# Working through a nanobody interface with an EF-Tu-like domain

The starting design is a 120-residue nanobody (VHH) modelled against a translation elongation factor EFTu-like domain-containing protein, of which the sequence below may be a single domain.

Target sequence: MESWEEEIGQVDHFYSHAHIAGIWLKNGKLKLGDRVHIKGHTTDFEETVTSMQVEHMDVREAKPGMHVGIPVHDKVREHDRVFIIHQ

Starting nanobody: EVQLVESGGRLVRTGGSLRLSCAASGLTSDRDEMSWFRQAPGKEREVVADIVSYFGISWHADFVKGRFTISRDNAKNTVYLQMNSLKPEDTAVYYCARDDAGNLGEVTHWGQGTQVTVSS

A model of the two together, with the target as the first chain:
Amino acid sequence: MESWEEEIGQVDHFYSHAHIAGIWLKNGKLKLGDRVHIKGHTTDFEETVTSMQVEHMDVREAKPGMHVGIPVHDKVREHDRVFIIHQ
Amino acid sequence: EVQLVESGGRLVRTGGSLRLSCAASGLTSDRDEMSWFRQAPGKEREVVADIVSYFGISWHADFVKGRFTISRDNAKNTVYLQMNSLKPEDTAVYYCARDDAGNLGEVTHWGQGTQVTVSS
Repeated sequence: MESWEEEIGQVDHFYSHAHIAGIWLKNGKLKLGDRVHIKGHTTDFEETVTSMQVEHMDVREAKPGMHVGIPVHDKVREHDRVFIIHQ
Repeated sequence: EVQLVESGGRLVRTGGSLRLSCAASGLTSDRDEMSWFRQAPGKEREVVADIVSYFGISWHADFVKGRFTISRDNAKNTVYLQMNSLKPEDTAVYYCARDDAGNLGEVTHWGQGTQVTVSS
């Protein structure tokens, strides 16, 4: 099966010392183990979702409308677009 | 307008403990990054700890890890720094800071600072 990408939201904050991307989910569902592609003017990388936090809790999935924290290995910027990679 | 007011700095002996408070006023969010910085005489200001309450995430610099703990009380809109096992090298003015942009790690608001002095 060919991979494809679904845009699910955008970065609303980067926490530089903790290396966490704050993401506003606009569409789709995000789950632990999902692959995401974060793209912006200066940003272009993939990340596996190894943990997620919503409202002070670790969660296994997040739905549209939620603000989600995920670890990232590189810098992100506000308004960077977030895609789920489907295989 | 956001205003940050630190308190709790005082003289303590080596090995002692102290808790600093930072009261925030104005429009704030628990998704903001709140931080403690310090500046010792003759040195550059340096980050001590950060917290993002919405995500339950905190970070501490290596030179304070295991000794200092940042926390936040969202109901009181107050950030704390619990400092244990204090050493003379912890002597500094401690500043509360807010970074609402996050992208470049730049502080957007500073408190006026509170003096911590650790004696031998």

All structures and outcomes here are computed, and none has been checked by experiment. Residues are numbered sequentially along each chain, not by an antibody scheme.

The nanobody sits on the target's strands and neighboring loops, mainly through CDR2. Binder Phe55 lies across the strands, Tyr54 pairs its backbone with target His56, and Ile57 rests on target Ile20. Binder Arg31, Glu33 and Val52 gather around target Tyr15, while binder Val47, Asp50 and Trp59 meet target His17. Each variant is made from the best design so far, the incumbent, and compared with it.

## 1. Y54N/L104V

Problem: Binder Tyr54 lies against target Glu55 and His67 and shares a backbone hydrogen bond with His56. In CDR3, Leu104 touches target Arg77. What follows from shortening both side chains?

Solution: The variant comes out behind in the prediction, with no reliable pose. Losing the aromatic ring may cost packing, but the effects of the two swaps cannot be separated.

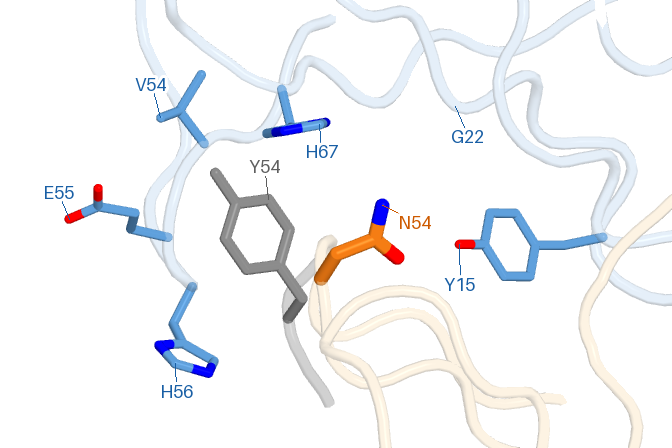
Y54N laid onto the earlier pose, with the old side chain gray, the new one orange and target residues, including Glu55, His56 and His67, blue. In every panel, a dashed line is a polar contact in that particular model; a bond that most other predictions lack is treated as absent in the text.

## 2. V52D/D100E

Problem: Binder Val52 in CDR2 rests on target Tyr15, and Asp100 in CDR3 grazes target His13. How do aspartate and glutamate fare in their places?

Solution: The pair is computed to be unfavorable, and no dependable pose emerges. Placing a carboxylate against an aromatic ring plausibly carries a desolvation cost, although D100E could also contribute.

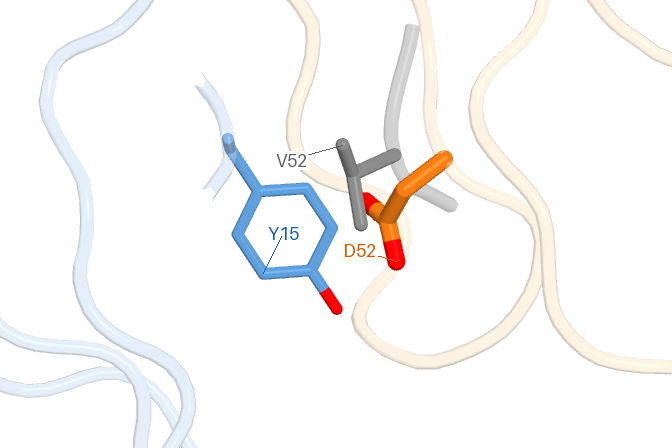
V52D beside target Tyr15.

## 3. V52Y

Problem: Binder Val52 meets target Tyr15 with a small, branched side chain. What if it offers an aromatic ring instead?

Solution: Tyrosine comes out behind in the prediction and leaves the binder's placement uncertain. The space beside target Tyr15 probably suits a compact nonpolar group, which would also fit the aspartate result.

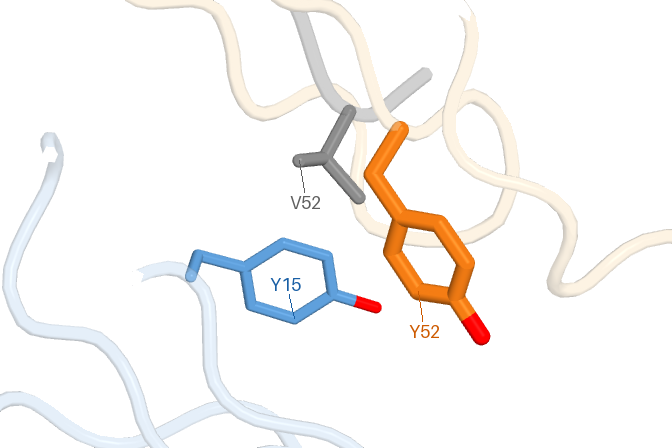
V52Y beside target Tyr15.

## 4. F55Y

Problem: Binder Phe55 covers target Tyr15, Gly22, Gln53, His67, Val68 and Gly69. What does adding a hydroxyl do?

Solution: F55Y is computed to be favorable and enters the incumbent. The ring keeps its partners except His67, and binder Ile57 now also reaches target Tyr15. Glycines in strands leave room for a ring to lie close to the backbone. The hydroxyl may suit the polar rim of this patch, though no new hydrogen bond appears.

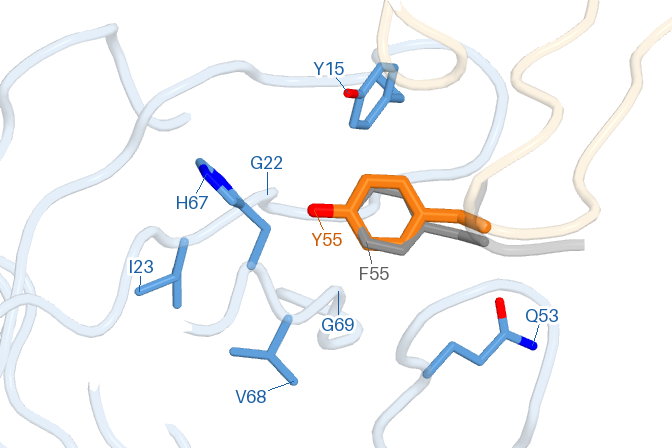
F55Y among target Tyr15, Gly22, Gln53, Val68 and Gly69.

## 5. Y55S

Problem: Binder Tyr55 now spans the patch around target Gly22 and Gly69. How does serine, a hydroxyl without the ring, compare?

Solution: It comes out far behind in the prediction, and the model finds no trustworthy pose. Serine is presumably too short to cover the surface that the glycines leave open.

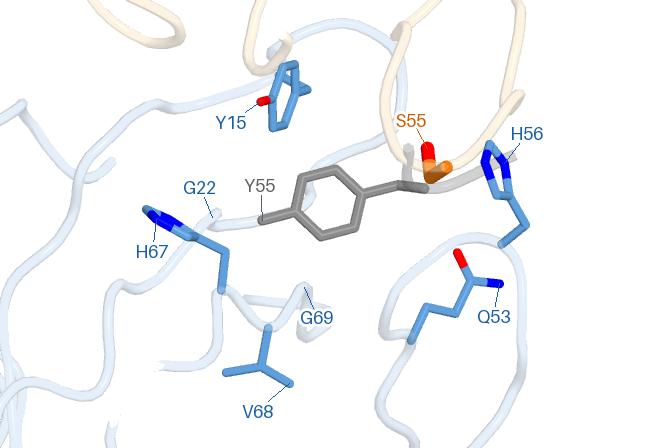
Y55S laid onto the earlier pose, near target Tyr15, Gly22 and Gly69.

## 6. N103G/G105A

Problem: In CDR3, Asn103 hydrogen-bonds to the backbone of target Glu78, while Gly105 has no lasting target contact. What happens when the first loses its side chain and the second gains a methyl?

Solution: This variant comes out ahead in the prediction, and both swaps carry forward. The backbones of binder Gly103 and Asp100 now hydrogen-bond to target His13, while binder Gly102 loses its bond there. Binder Ala105 brushes target His13 and Phe14. The loop seems to resettle around the histidine, but neither swap can be credited alone.

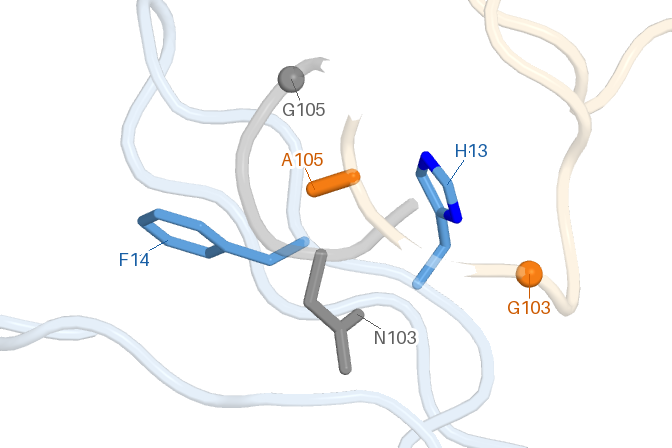
N103G/G105A near target His13 and Phe14, with the old binder laid onto the new pose.

## 7. G102R

Problem: Binder Gly102 hydrogen-bonds through its backbone to target Asp12. What does arginine do beside this acidic residue?

Solution: The swap is computed to be unfavorable. Arg102 only skims target His13 and Glu78, and the Asp12 bonds are gone. New contacts from binder Asp30 to target His56 and from binder Ala101 to target His13 do not compensate. Glycine probably permits a close backbone approach that arginine hinders.

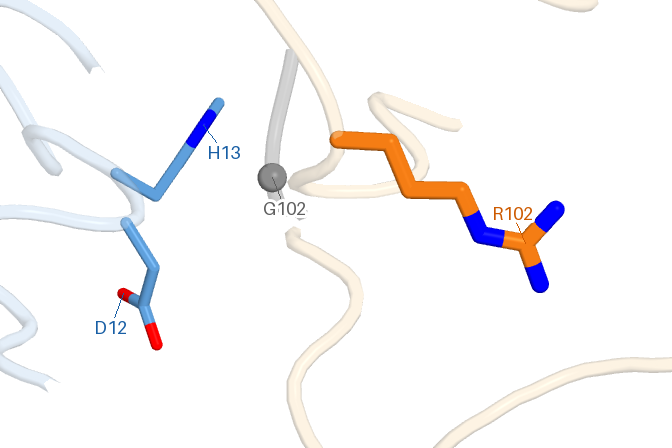
G102R beside target Asp12 and His13.

## 8. Y55F

Problem: Binder Tyr55 touches target Tyr15, Gly22, Gln53, Val68 and Gly69. With CDR3 now altered, what does removing its hydroxyl do?

Solution: Phenylalanine comes out behind in the prediction, so tyrosine stays. The ring has the same partners, while binder Asp30 gains a hydrogen bond to target His56 and binder Asp50 settles against target His17. These contacts do not explain the result, but it agrees with variant 4.

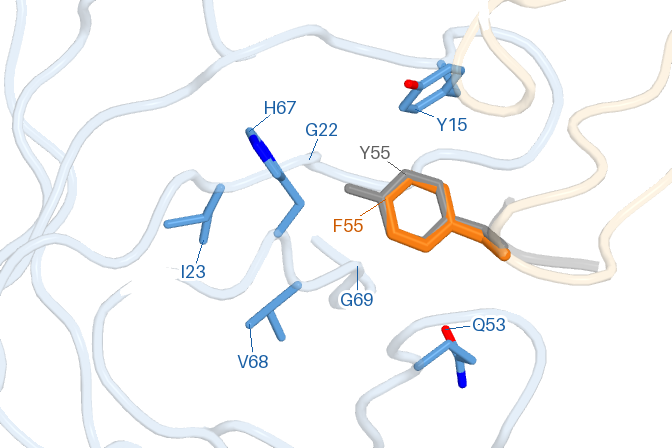
Y55F among target Tyr15, Gly22, Gln53, Val68 and Gly69.

## 9. D99T/A101P

Problem: In CDR3, Asp99 hydrogen-bonds to target His13, and Ala101 lightly touches target Asp12, His13 and Tyr15. How does the loop respond to threonine and proline?

Solution: Together they are computed to be strongly unfavorable. Thr99 merely grazes target His13, although Pro101 gains packing and a backbone hydrogen bond there, and binder Asp30 bonds to target His56. The lost aspartate bond, proline's rigidity or both may outweigh those additions.

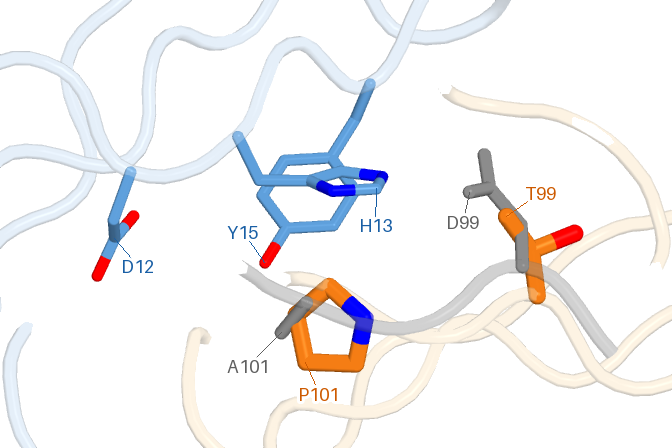
D99T/A101P near target Asp12, His13 and Tyr15.

## 10. L104K

Problem: In the incumbent, binder Leu104 makes only glancing contact with target His13 and Glu78. What is the effect of a positive charge here?

Solution: Lysine comes out ahead in the prediction and joins the incumbent. Its own contacts remain faint, but binder Tyr54 gains a backbone pairing with target Glu55, and binder Gly102 recovers its bond to target His13. Lysine may suit an exposed position near acidic Glu78 better than leucine does, though no salt bridge is modelled.

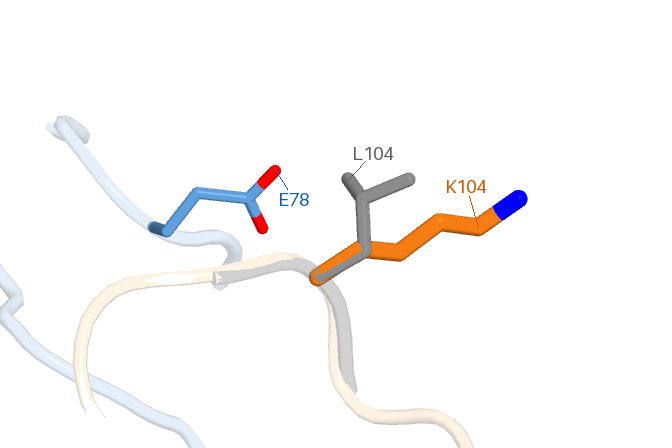
L104K near target Glu78.

## 11. G103Y

Problem: Binder Gly103 hydrogen-bonds to target His13 through its backbone. What changes when it carries a large ring?

Solution: The prediction puts this variant behind. Tyr103 keeps the bond and the backbone of binder Lys104 gains one to target Glu78, but binder Gly102 loses its bond to target His13. The bulkier residue likely shifts a turn that glycine accommodates more easily.

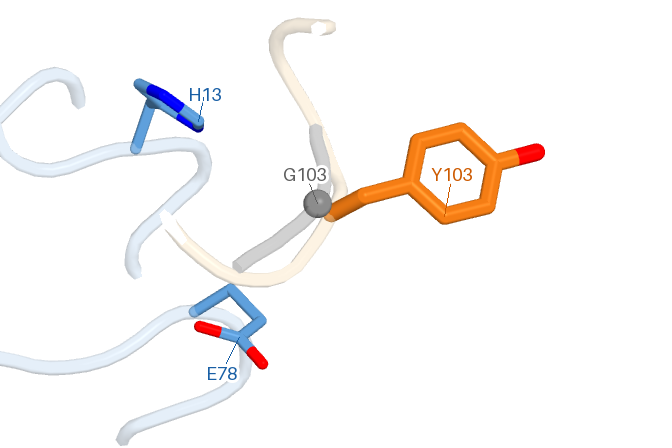
G103Y near target His13 and Glu78.

## 12. Y55V

Problem: Binder Tyr55 lies over target Gly22 and Gly69, beside Tyr15. How does nonpolar, branched valine serve there?

Solution: Valine is computed to be highly unfavorable, and no reliable pose remains. Hydrophobicity alone seems insufficient without the reach and flat face of a ring.

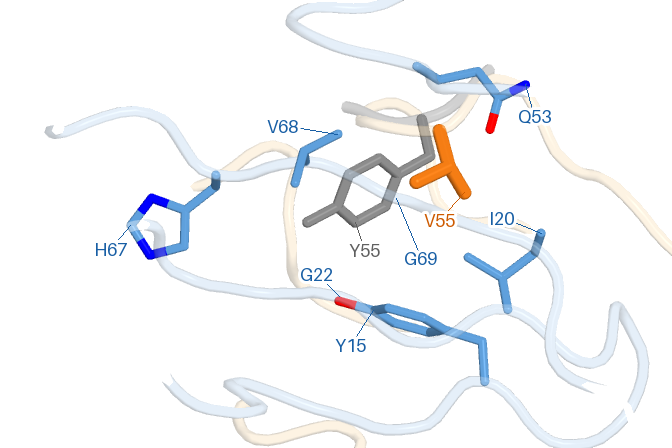
Y55V laid onto the earlier pose, near target Tyr15, Ile20, Gly22 and Gly69.

## 13. A101G/K104L

Problem: Binder Ala101 brushes target Asp12, His13 and Tyr15, and binder Lys104 brushes target His13 and Glu78. What comes of pairing glycine at 101 with a return to leucine at 104?

Solution: The variant falls far behind in the prediction. Gly101 grazes target Asp12, His13 and Glu78, and Leu104 has no persistent contact. Binder Asp100 and Gly102 lose their backbone bonds to target His13, and Gly102 also loses its backbone pairing with target Asp12. Variant 10 suggests that removing lysine explains part of the drop, and another glycine may loosen the loop further.

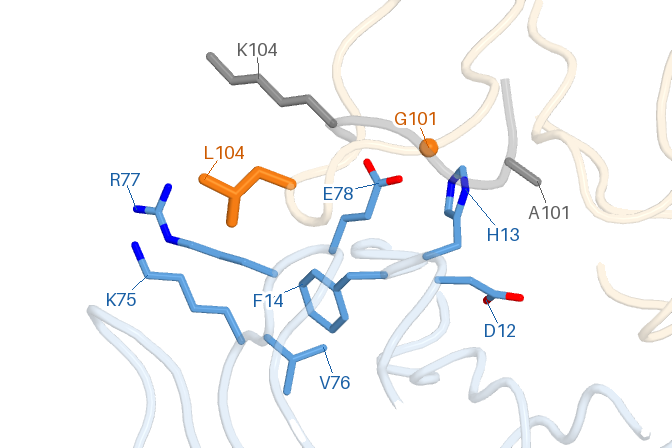
A101G/K104L near target Asp12, His13, Arg77 and Glu78.

## 14. Y55N

Problem: The partners of binder Tyr55 include polar target Gln53 as well as Gly22 and Gly69. How does asparagine's small, planar amide do?

Solution: Asparagine is computed to be very unfavorable, with no settled placement of the binder. Like serine and valine, it probably leaves too much of the patch uncovered.

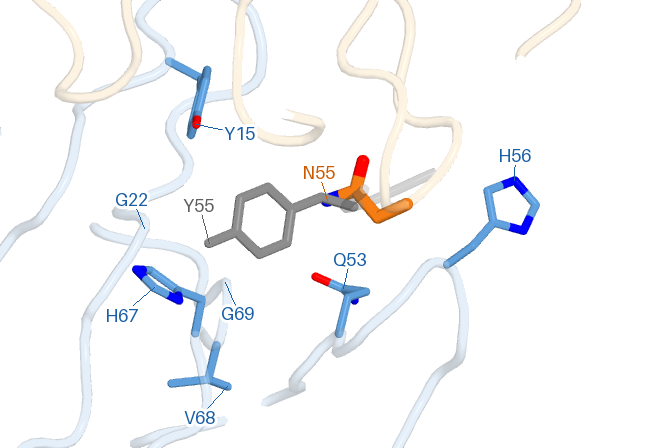
Y55N laid onto the earlier pose, near target Gly22, Gln53 and Gly69.

## 15. D99T

Problem: Binder Asp99 now both hydrogen-bonds to target His13 and presses against it. What does threonine do on its own?

Solution: It comes out behind in the prediction. Thr99 hardly reaches target His13, and binder Gly102 loses its bond there too, suggesting that the carboxylate helps organize the loop around the histidine. The larger drop in variant 9 hints at an added cost from proline, although the incumbent differed.

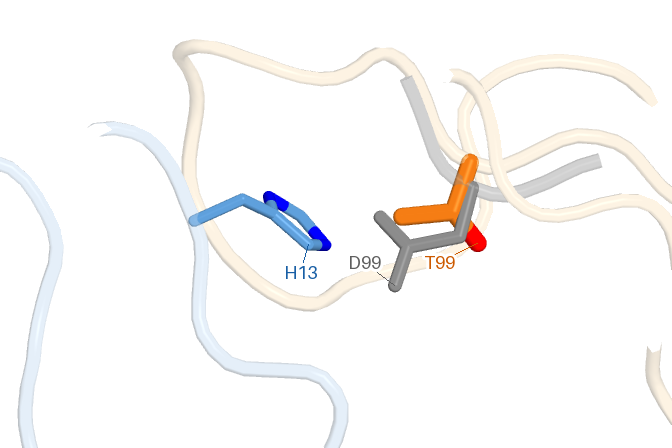
D99T beside target His13.

## 16. Y54F

Problem: Binder Tyr54 lies against target Val54, Glu55 and His67, pairs its backbone with Glu55 and His56, and hydrogen-bonds to the backbone of His67. What happens without its hydroxyl?

Solution: Phenylalanine lands far behind in the prediction, and the pose becomes unreliable. Since only the hydroxyl is removed, its bond to target His67 probably helps anchor CDR2. Asparagine in variant 1 would likewise lack tyrosine's reach.

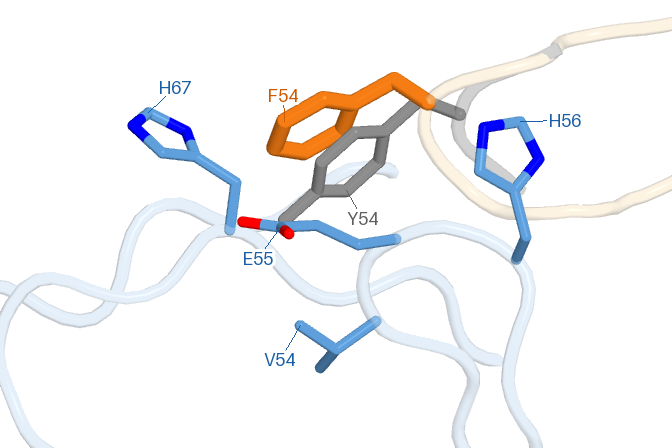
Y54F near target Val54, Glu55, His56 and His67.

## The best design and what this target wants

Variant 10 ranks highest. It carries F55Y/N103G/L104K/G105A and comes out far ahead of the start in the prediction, with a confidently modelled interface.

Final nanobody: EVQLVESGGRLVRTGGSLRLSCAASGLTSDRDEMSWFRQAPGKEREVVADIVSYYGISWHADFVKGRFTISRDNAKNTVYLQMNSLKPEDTAVYYCARDDAGGKAEVTHWGQGTQVTVSS

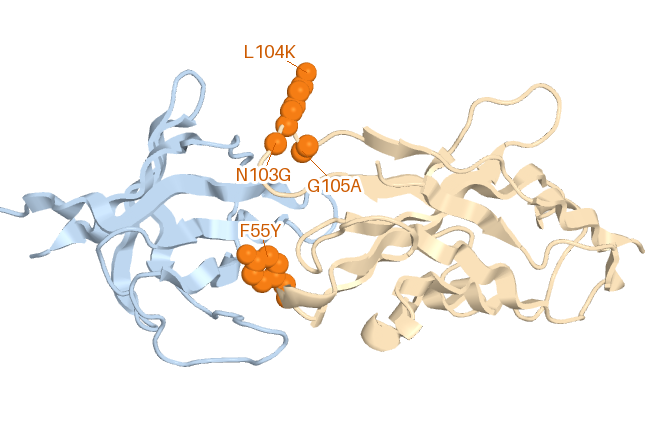
The final complex, with the target pale blue, the binder pale orange and side chains that differ from the start as orange spheres.

The predictions favor two tyrosines in CDR2. Binder position 55 needs an aromatic ring over target Gly22 and Gly69, with tyrosine preferred to phenylalanine. Position 54 needs a hydroxyl that reaches the backbone of target His67. Nearby, compact, nonpolar Val52 suits target Tyr15. The final model also has a salt bridge from binder Arg31 to target Asp12, and binder Val47, Asp50 and Trp59 around target His17, though no variant tests these positions.

In CDR3, the predictions favor a backbone that hydrogen-bonds closely to target Asp12 and His13, with aspartate at binder position 99, glycines at 102 and 103, and lysine over leucine at 104. They disfavor small side chains at 55, phenylalanine at 54, and bulky ones at 52, 102 or 103. Charge at 52 and proline or glycine at 101 also look unpromising, although that evidence comes only from paired swaps.